# Recognition of a Staphylococcus pentapeptide repeat protein by an antibody Fv

The target was a pentapeptide repeat-containing protein from Staphylococcus.

Target sequence: MKIQQPKISANLELKKLEEIFQDEDDIVEVAKIENANLSNKVLQRFVVYGSYIKDCDFSNSDLGRADFTDVIFENCDFSNAKMDHGSIHRVTFKNCRMTGTLFNYMRFGNIIFDEVKADFISVVDSK

Starting Fv, with VH and VL each numbered sequentially: VH: EVQLVESGGGLVKPGGSLKLSCTASGFTFSKAHMSWVRQTPEKRLEWVAFIDNKGNSKYYPDTVKGRFTISRDNAENTLYLQMSSLKSEDTAIYYCARRQRGAFAYWGLGTTLTVSS VL: DIQMTQSPSSLSASLGGRVTITCKASQDVGLRVAWYQHKPGKGPRLLIHYADELAPGIPSRFSGSGSGRDYSFSISNLEPEDVATYYCLQLSLYKSFGAGTKLELK

Structure prediction before any mutation:
Amino acid sequence: MKIQQPKISANLELKKLEEIFQDEDDIVEVAKIENANLSNKVLQRFVVYGSYIKDCDFSNSDLGRADFTDVIFENCDFSNAKMDHGSIHRVTFKNCRMTGTLFNYMRFGNIIFDEVKADFISVVDSK
Amino acid sequence: EVQLVESGGGLVKPGGSLKLSCTASGFTFSKAHMSWVRQTPEKRLEWVAFIDNKGNSKYYPDTVKGRFTISRDNAENTLYLQMSSLKSEDTAIYYCARRQRGAFAYWGLGTTLTVSS
Amino acid sequence: DIQMTQSPSSLSASLGGRVTITCKASQDVGLRVAWYQHKPGKGPRLLIHYADELAPGIPSRFSGSGSGRDYSFSISNLEPEDVATYYCLQLSLYKSFGAGTKLELK
């Protein structure tokens, strides 16, 4: 089976996540995000598409109902993150920690895990 | 109450230029990402321009890229669309739209551009 | 470019009835589809956000579903005020609408 890769522009603007959350839109689109600390944050219905996310900490975060499409996550920590009821399509997790991550009731497609630590991950009733 | 009021439409010959305005009230304009969307005579809806809240990022579909320029004046709560090299297929009702979480959540009533010989 | 193929192009239905409109995306867009109602002389009205989330103030007789490439929108208990044209929209940066569905009452 051939896995579709994330569809990402070659030229992405570097943006700060704090600035994105100050506007009304609260979505990450066509951007590069680096070095954000979102550990223990509640980010329900968080949307990321067409983006590179590098060196970010999502550990112990609530990412319920997230929608990730055309994203590369590199060197990110998702340990014990809750991603239940979300949608993930054409996403690569490269060199990410995903120990204890909850992926229950998800909608998946074209996901690549490259050098990922996924001990104790939960995937219940996902499609 | 959110209000978006477009103005500046009219009749223009092919090759001409026109600038549309949209005055916003009832929300913090400088925090909002804005767009222009048009409805053609065939009742098709087409997105034609996007500008972020600070005016730093602008995007256009290929059909208008190079001919249309979106801009904003956050001090005057006003969005603009400068259109040049107008073609008959640019004939449409032009709506100002406020984005929320990627969707066009609020719209004006529109202003009509007719491009005709 | 992501294309949204909307069907049917028109519908006729009775008061109190139920209608369903579909959109198919040319590629996976996750949950990033919205549905709009448009009446002449007014701006479009957002009904459904992110495939199934009702917009503020929208009655629950409007509903949406779908993910990936296939999306549905339904109106139950049709009222005279529902006579309008309905559009799906995919919410990627380069946005595109379906061609629209004109709803008429019998």

All structures, and all verdicts on whether binding rose, fell or held steady, were computed rather than measured.

## The VH loops

The starting Fv served as the reference for the first mutant, VH S57T/R101T. VH S57 had hydrogen-bonded to target E13, while VH R101 had bonded through its backbone to target D25 and through its side chain to the backbone of target R45. The modelled interface deteriorated. VH T57 only grazed E13, and VH T101 kept just the D25 bond. Threonine was probably too short to replace the arginine, although either substitution could have been responsible.

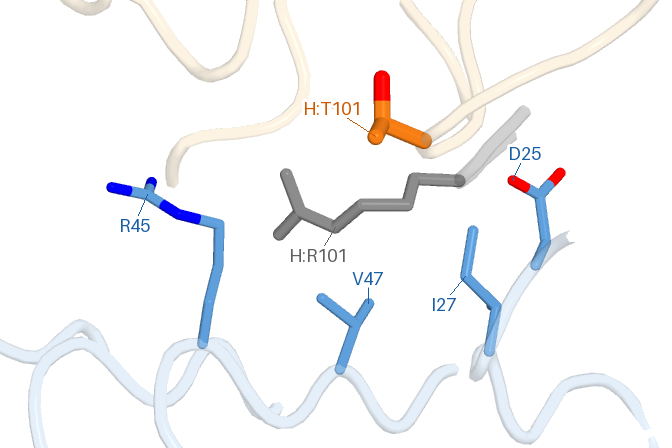
VH R101T beside target D25, I27, R45 and V47, with the old side chain in gray, the new one in orange and target residues in blue. Dashes in these pictures mark polar contacts in a single prediction; some don't hold up in repeat predictions, and the text doesn't count them.

## The VL loops and the surface around target D67

VL L31F replaced a CDR-L1 leucine that rested against target S87 and made a backbone hydrogen bond to target D67. The substitution was predicted to boost binding, and this mutant became the reference. Phenylalanine retained the bond and lay across target R65, D67, G86 and S87, suggesting that a flat, nonpolar ring of this size fitted the patch more fully.

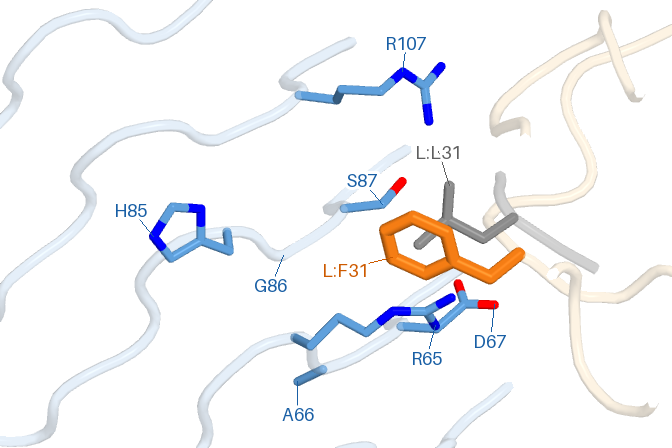
VL L31F among target R65, D67, G86 and S87.

VL F31Y/S92Y/L93Y added a hydroxyl to that ring and placed tyrosines in CDR-L3, where VL S92 had brushed target Y49 and VL L93 had contacted target V30. Predicted binding diminished. Both CDR-L3 tyrosines met Y49, and VL Y92 hydrogen-bonded to target D70, but VL Y31 made only glancing contact with target R65 and H85. Poor accommodation of its hydroxyl may have outweighed the gains.

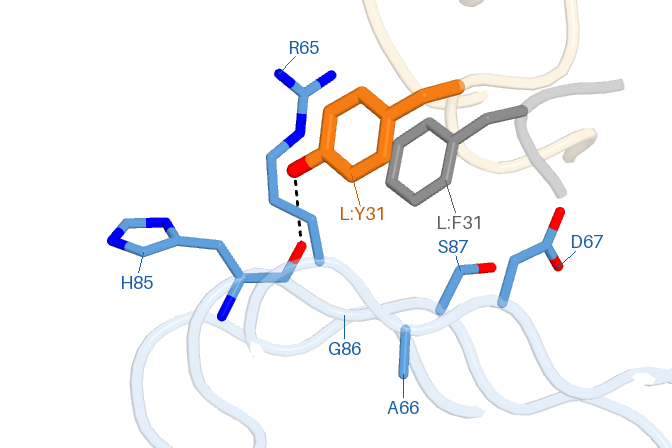
VL F31Y near target R65, D67, H85 and S87.

The next mutant combined VH H33F/D52N with VL F31L, exchanging the ring over the R65 patch for the original leucine. VH H33 had leaned on target D25, and VH D52 had lain near the like-charged target E13. The modelled interface deteriorated. Although VH F33 contacted target D23 and D25 and VH N52 removed the charge opposition, VL L31 no longer reached target R65 or G86, a plausible source of the decline.

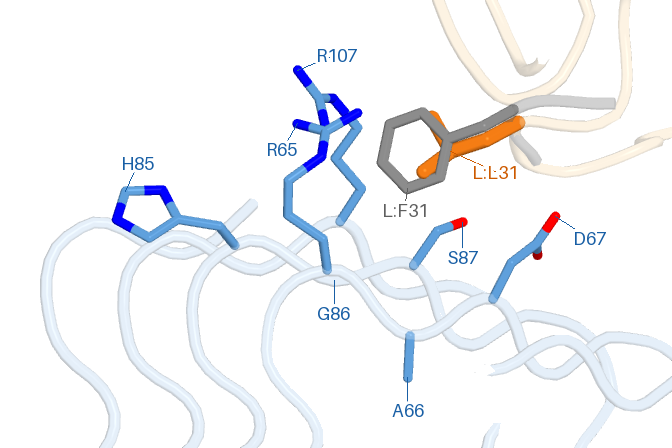
VL F31L with target R65, D67, G86 and S87.

## CDR-H3 and the acidic loop

VH Q100I changed a glutamine that only skimmed target E24 and D25. Predicted binding was essentially unchanged, and the reference was retained. Isoleucine settled against E24, but the bond from VH S57 to target E13 and the contact of VL L93 with target V30 disappeared, so gains and losses may have cancelled.

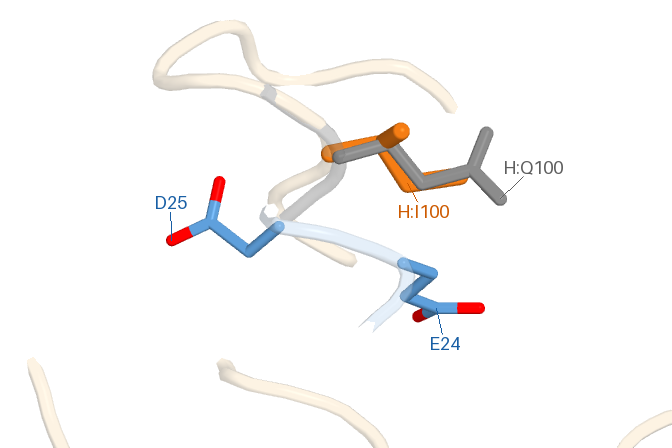
VH Q100I beside target E24 and D25.

## CDR-L1 and the target strands

VL D28N/R32N neutralized two charges. VL D28 had contacted target H89 and formed a salt bridge with target R107; VL R32 had lain against target Y49, paired with D67 and hydrogen-bonded to T69. The pair was predicted to diminish binding. The asparagines made hydrogen bonds, VL N28 to H89 and VL N32 to Y49 and D67, which apparently did not compensate for the lost salt bridges.

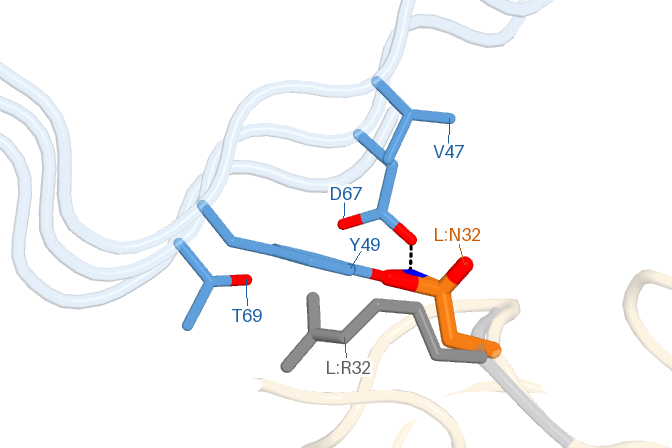
VL R32N with target V47, Y49, D67 and T69.

VL F31H put a smaller, polar ring in place of the one spanning target R65, D67, G86 and S87. The modelled interface deteriorated. Histidine hydrogen-bonded to S87 but gave up the broad contact and the backbone bond to D67. Aromatic character alone therefore seemed insufficient here.

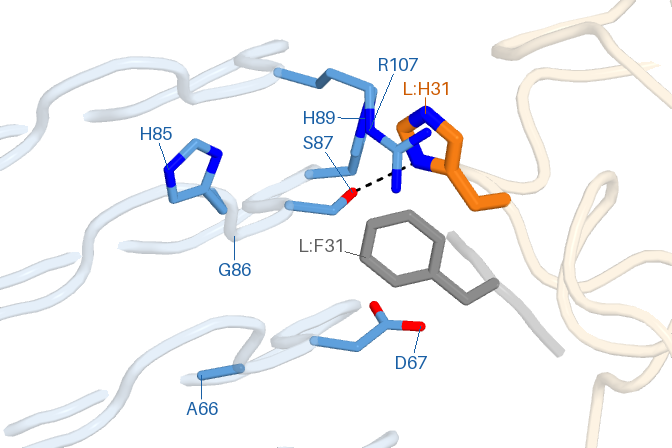
VL F31H near target D67, G86 and S87.

## The loops around target R45 and D25

In VH R101D with VL E53D/L91Y, two substitutions concerned target R45: VH R101 had bonded to its backbone, and VL E53 had lain against it in a salt bridge. VL L91 had lacked a stable target contact. Predicted binding diminished. VH D101 lost the R45 bond, VL D53 kept the salt bridge without the close packing, and VL Y91 scarcely reached target Y49. A new negative charge beside the target's acidic D23–D26 loop was probably also unfavorable.

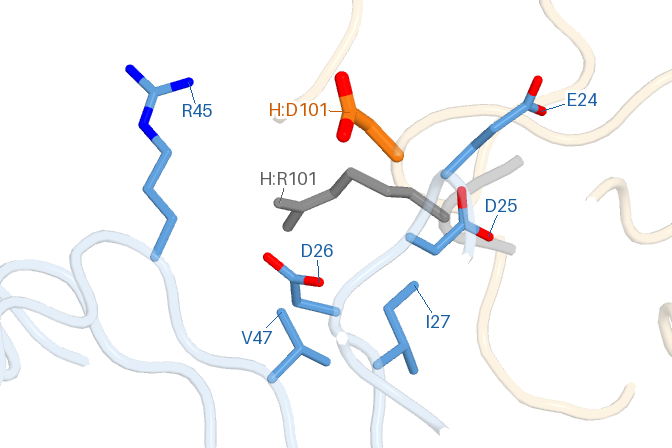
VH R101D with target E24, D25, D26 and R45.

VH G102F was then combined with VL F31V/D52Q. VH G102 had made a backbone hydrogen bond to target D25, VL F31 had covered the R65 patch, and VL D52 had formed salt bridges with target R45 and R65. The modelled interface deteriorated sharply. The Fv could not be placed reliably on the target, so crowding at the former glycine, loss of the ring and loss of charge pairing all remained conjectures.

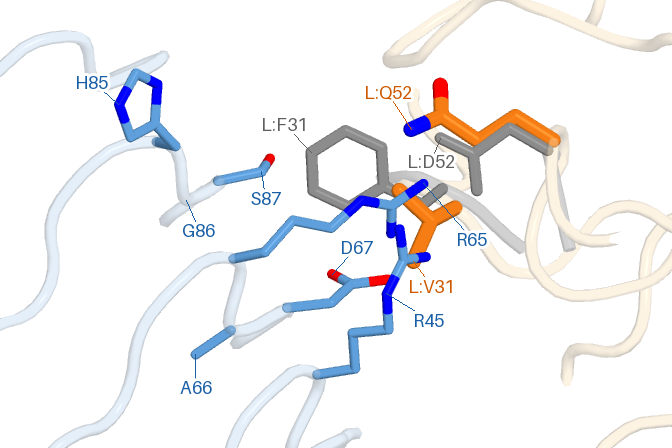
VL F31V/D52Q overlaid on the reference pose, near target R45, R65, D67 and S87.

## The first and second CDRs

VH T28D altered a CDR-H1 threonine in marginal contact with target E24. Predicted binding held about steady, and the substitution was not carried forward. Aspartate found no lasting partner, consistent with a peripheral position.

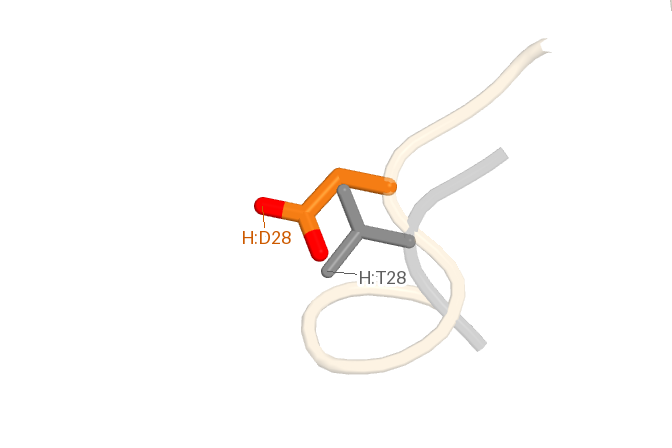
VH T28D, with no target residue close enough to be drawn.

VH F50Y, at a position without a stable target contact, was paired with VL F31L at the R65 patch. Together they were predicted to diminish binding. VH Y50 remained unengaged, while VL L31 retained only its contact with target S87 and backbone bond to target D67. Given the earlier isolated comparison with phenylalanine, leucine was the likely cause.

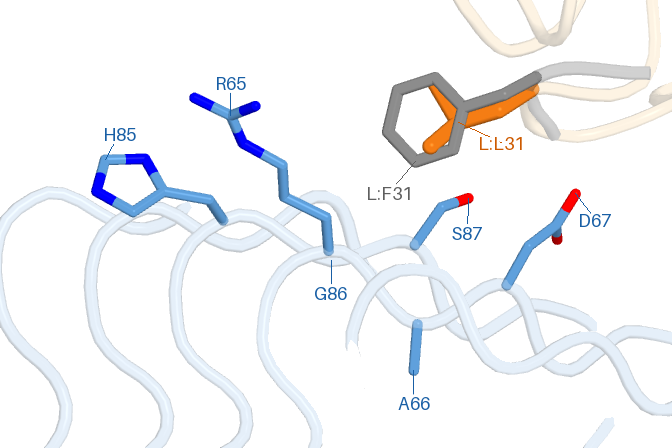
VL F31L beside target R65, D67, G86 and S87.

Another mutant joined VH N53K to VL G30R/R32Y. VH N53 had hydrogen-bonded to target D23, VL G30 had sat at the fringe of target D67, S87 and R107, and VL R32 had engaged target Y49, D67 and T69. Predicted binding diminished greatly. No dependable arrangement of the complex emerged to explain why, although tyrosine could not have preserved the D67 salt bridge, and arginine may have been too bulky for the glycine site.

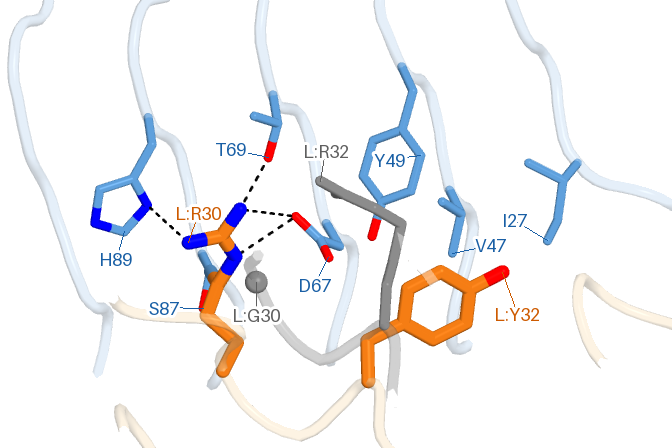
VL G30R/R32Y with target Y49, D67, T69 and S87.

## The acidic loop and the flanks of the interface

VH H33K/Q100I was combined with VL D28A. VH H33 had contacted target D25, VH Q100 had skimmed target E24 and D25, and VL D28 had touched target H89 and paired with R107. The modelled interface improved, making this the new reference. VH K33 formed salt bridges with target D23, D25 and E29, and VH I100 rested on E24. VL A28 lost the R107 bridge but kept the H89 contact and made a backbone bond to target R90. Since VH Q100I alone had been neutral, lysine's fit to the acidic cluster offered a plausible explanation, though its effect could not be separated from that of the other substitutions.

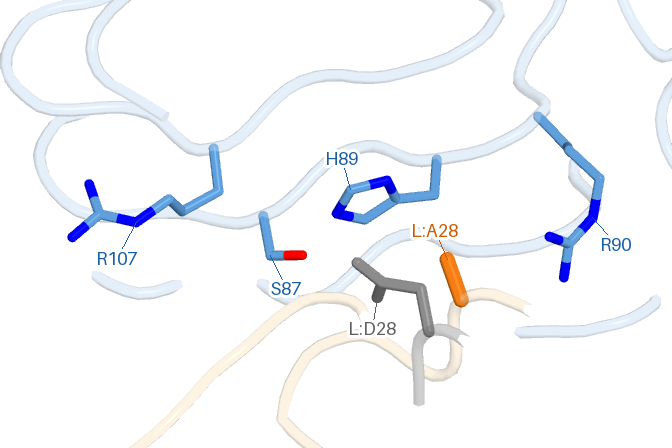
VL D28A near target S87, H89, R90 and R107.

VH S57E with VL S92D replaced serines that lightly touched target E13 and Y49, respectively. The pair was predicted to boost binding and entered the reference. VH E57 formed a salt bridge with target K15, VL D92 pressed against Y49, and VL Y50 gained a bond to the backbone of target R65. These gains apparently outweighed placing the new acids near target E13 and D70, as well as the loss of the VH K33 bridges to target D23 and D25.

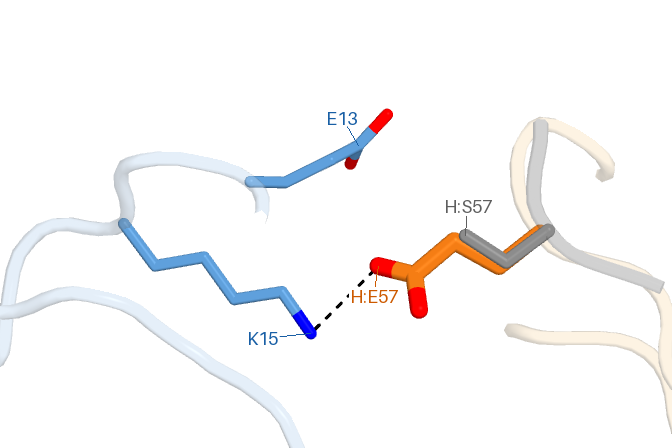
VH S57E beside target E13 and K15.

## CDR-H3 and the R65 patch

VH R101L was paired with VL F31W. In this reference, VH R101 had engaged target D25, D26, I27 and R45, while VL F31 had covered target R65, G86 and S87 and bonded to D67. The modelled interface deteriorated markedly. VH L101 retained only the backbone bond to D25, losing the D26 salt bridge and its other contacts. VL W31 still covered a broad area, extending to target R107, but VL Y50 lost its hold on R65 and D67. Both removal of the arginine and disturbance by the larger ring may have contributed.

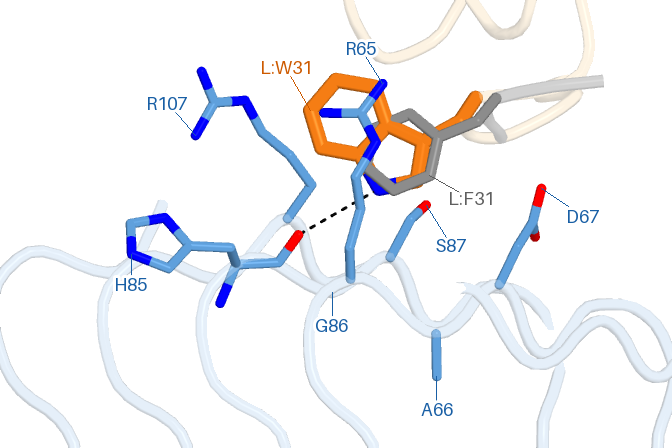
VL F31W among target R65, D67, S87 and R107.

## The interface as a whole

The best design carried VH H33K/S57E/Q100I and VL D28A/L31F/S92D. Its interface was modelled with confidence and was greatly improved over that of the starting Fv.

Final sequence: VH: EVQLVESGGGLVKPGGSLKLSCTASGFTFSKAKMSWVRQTPEKRLEWVAFIDNKGNEKYYPDTVKGRFTISRDNAENTLYLQMSSLKSEDTAIYYCARRIRGAFAYWGLGTTLTVSS VL: DIQMTQSPSSLSASLGGRVTITCKASQAVGFRVAWYQHKPGKGPRLLIHYADELAPGIPSRFSGSGSGRDYSFSISNLEPEDVATYYCLQLDLYKSFGAGTKLELK

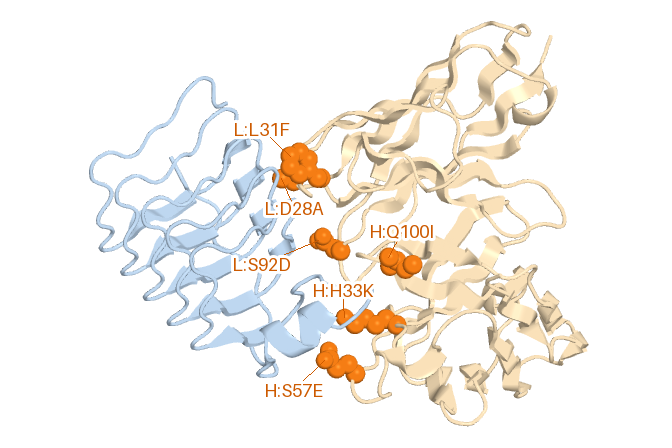
The final complex, with the target in pale blue, the Fv in pale orange and side chains that differ from the start as orange spheres.

The predictions favored positive VH side chains facing the target's acidic stretch: VH R98 at E24, VH R99 at D25 and E29, VH R101 at D26, and VH K33 at E29. Binder acids suited the target's basic sites, with VL D52 at R65, VL E53 at R45 and VH E57 at K15. Along the strands, VL R32 paired with target D67, VL Y50 covered target V47 and its neighbors, and VL D92 and L93 met target Y49. The clearest isolated preference was for phenylalanine over leucine or histidine at VL 31.

The predictions disfavored every mutant that replaced VL F31, VL R32 or VH R101, and both that put a large side chain at VH G102 or VL G30, although most of this evidence came from combined substitutions. Overall, they favored keeping those glycines, matching charges locally, and laying a plain phenyl ring across target R65, G86 and S87.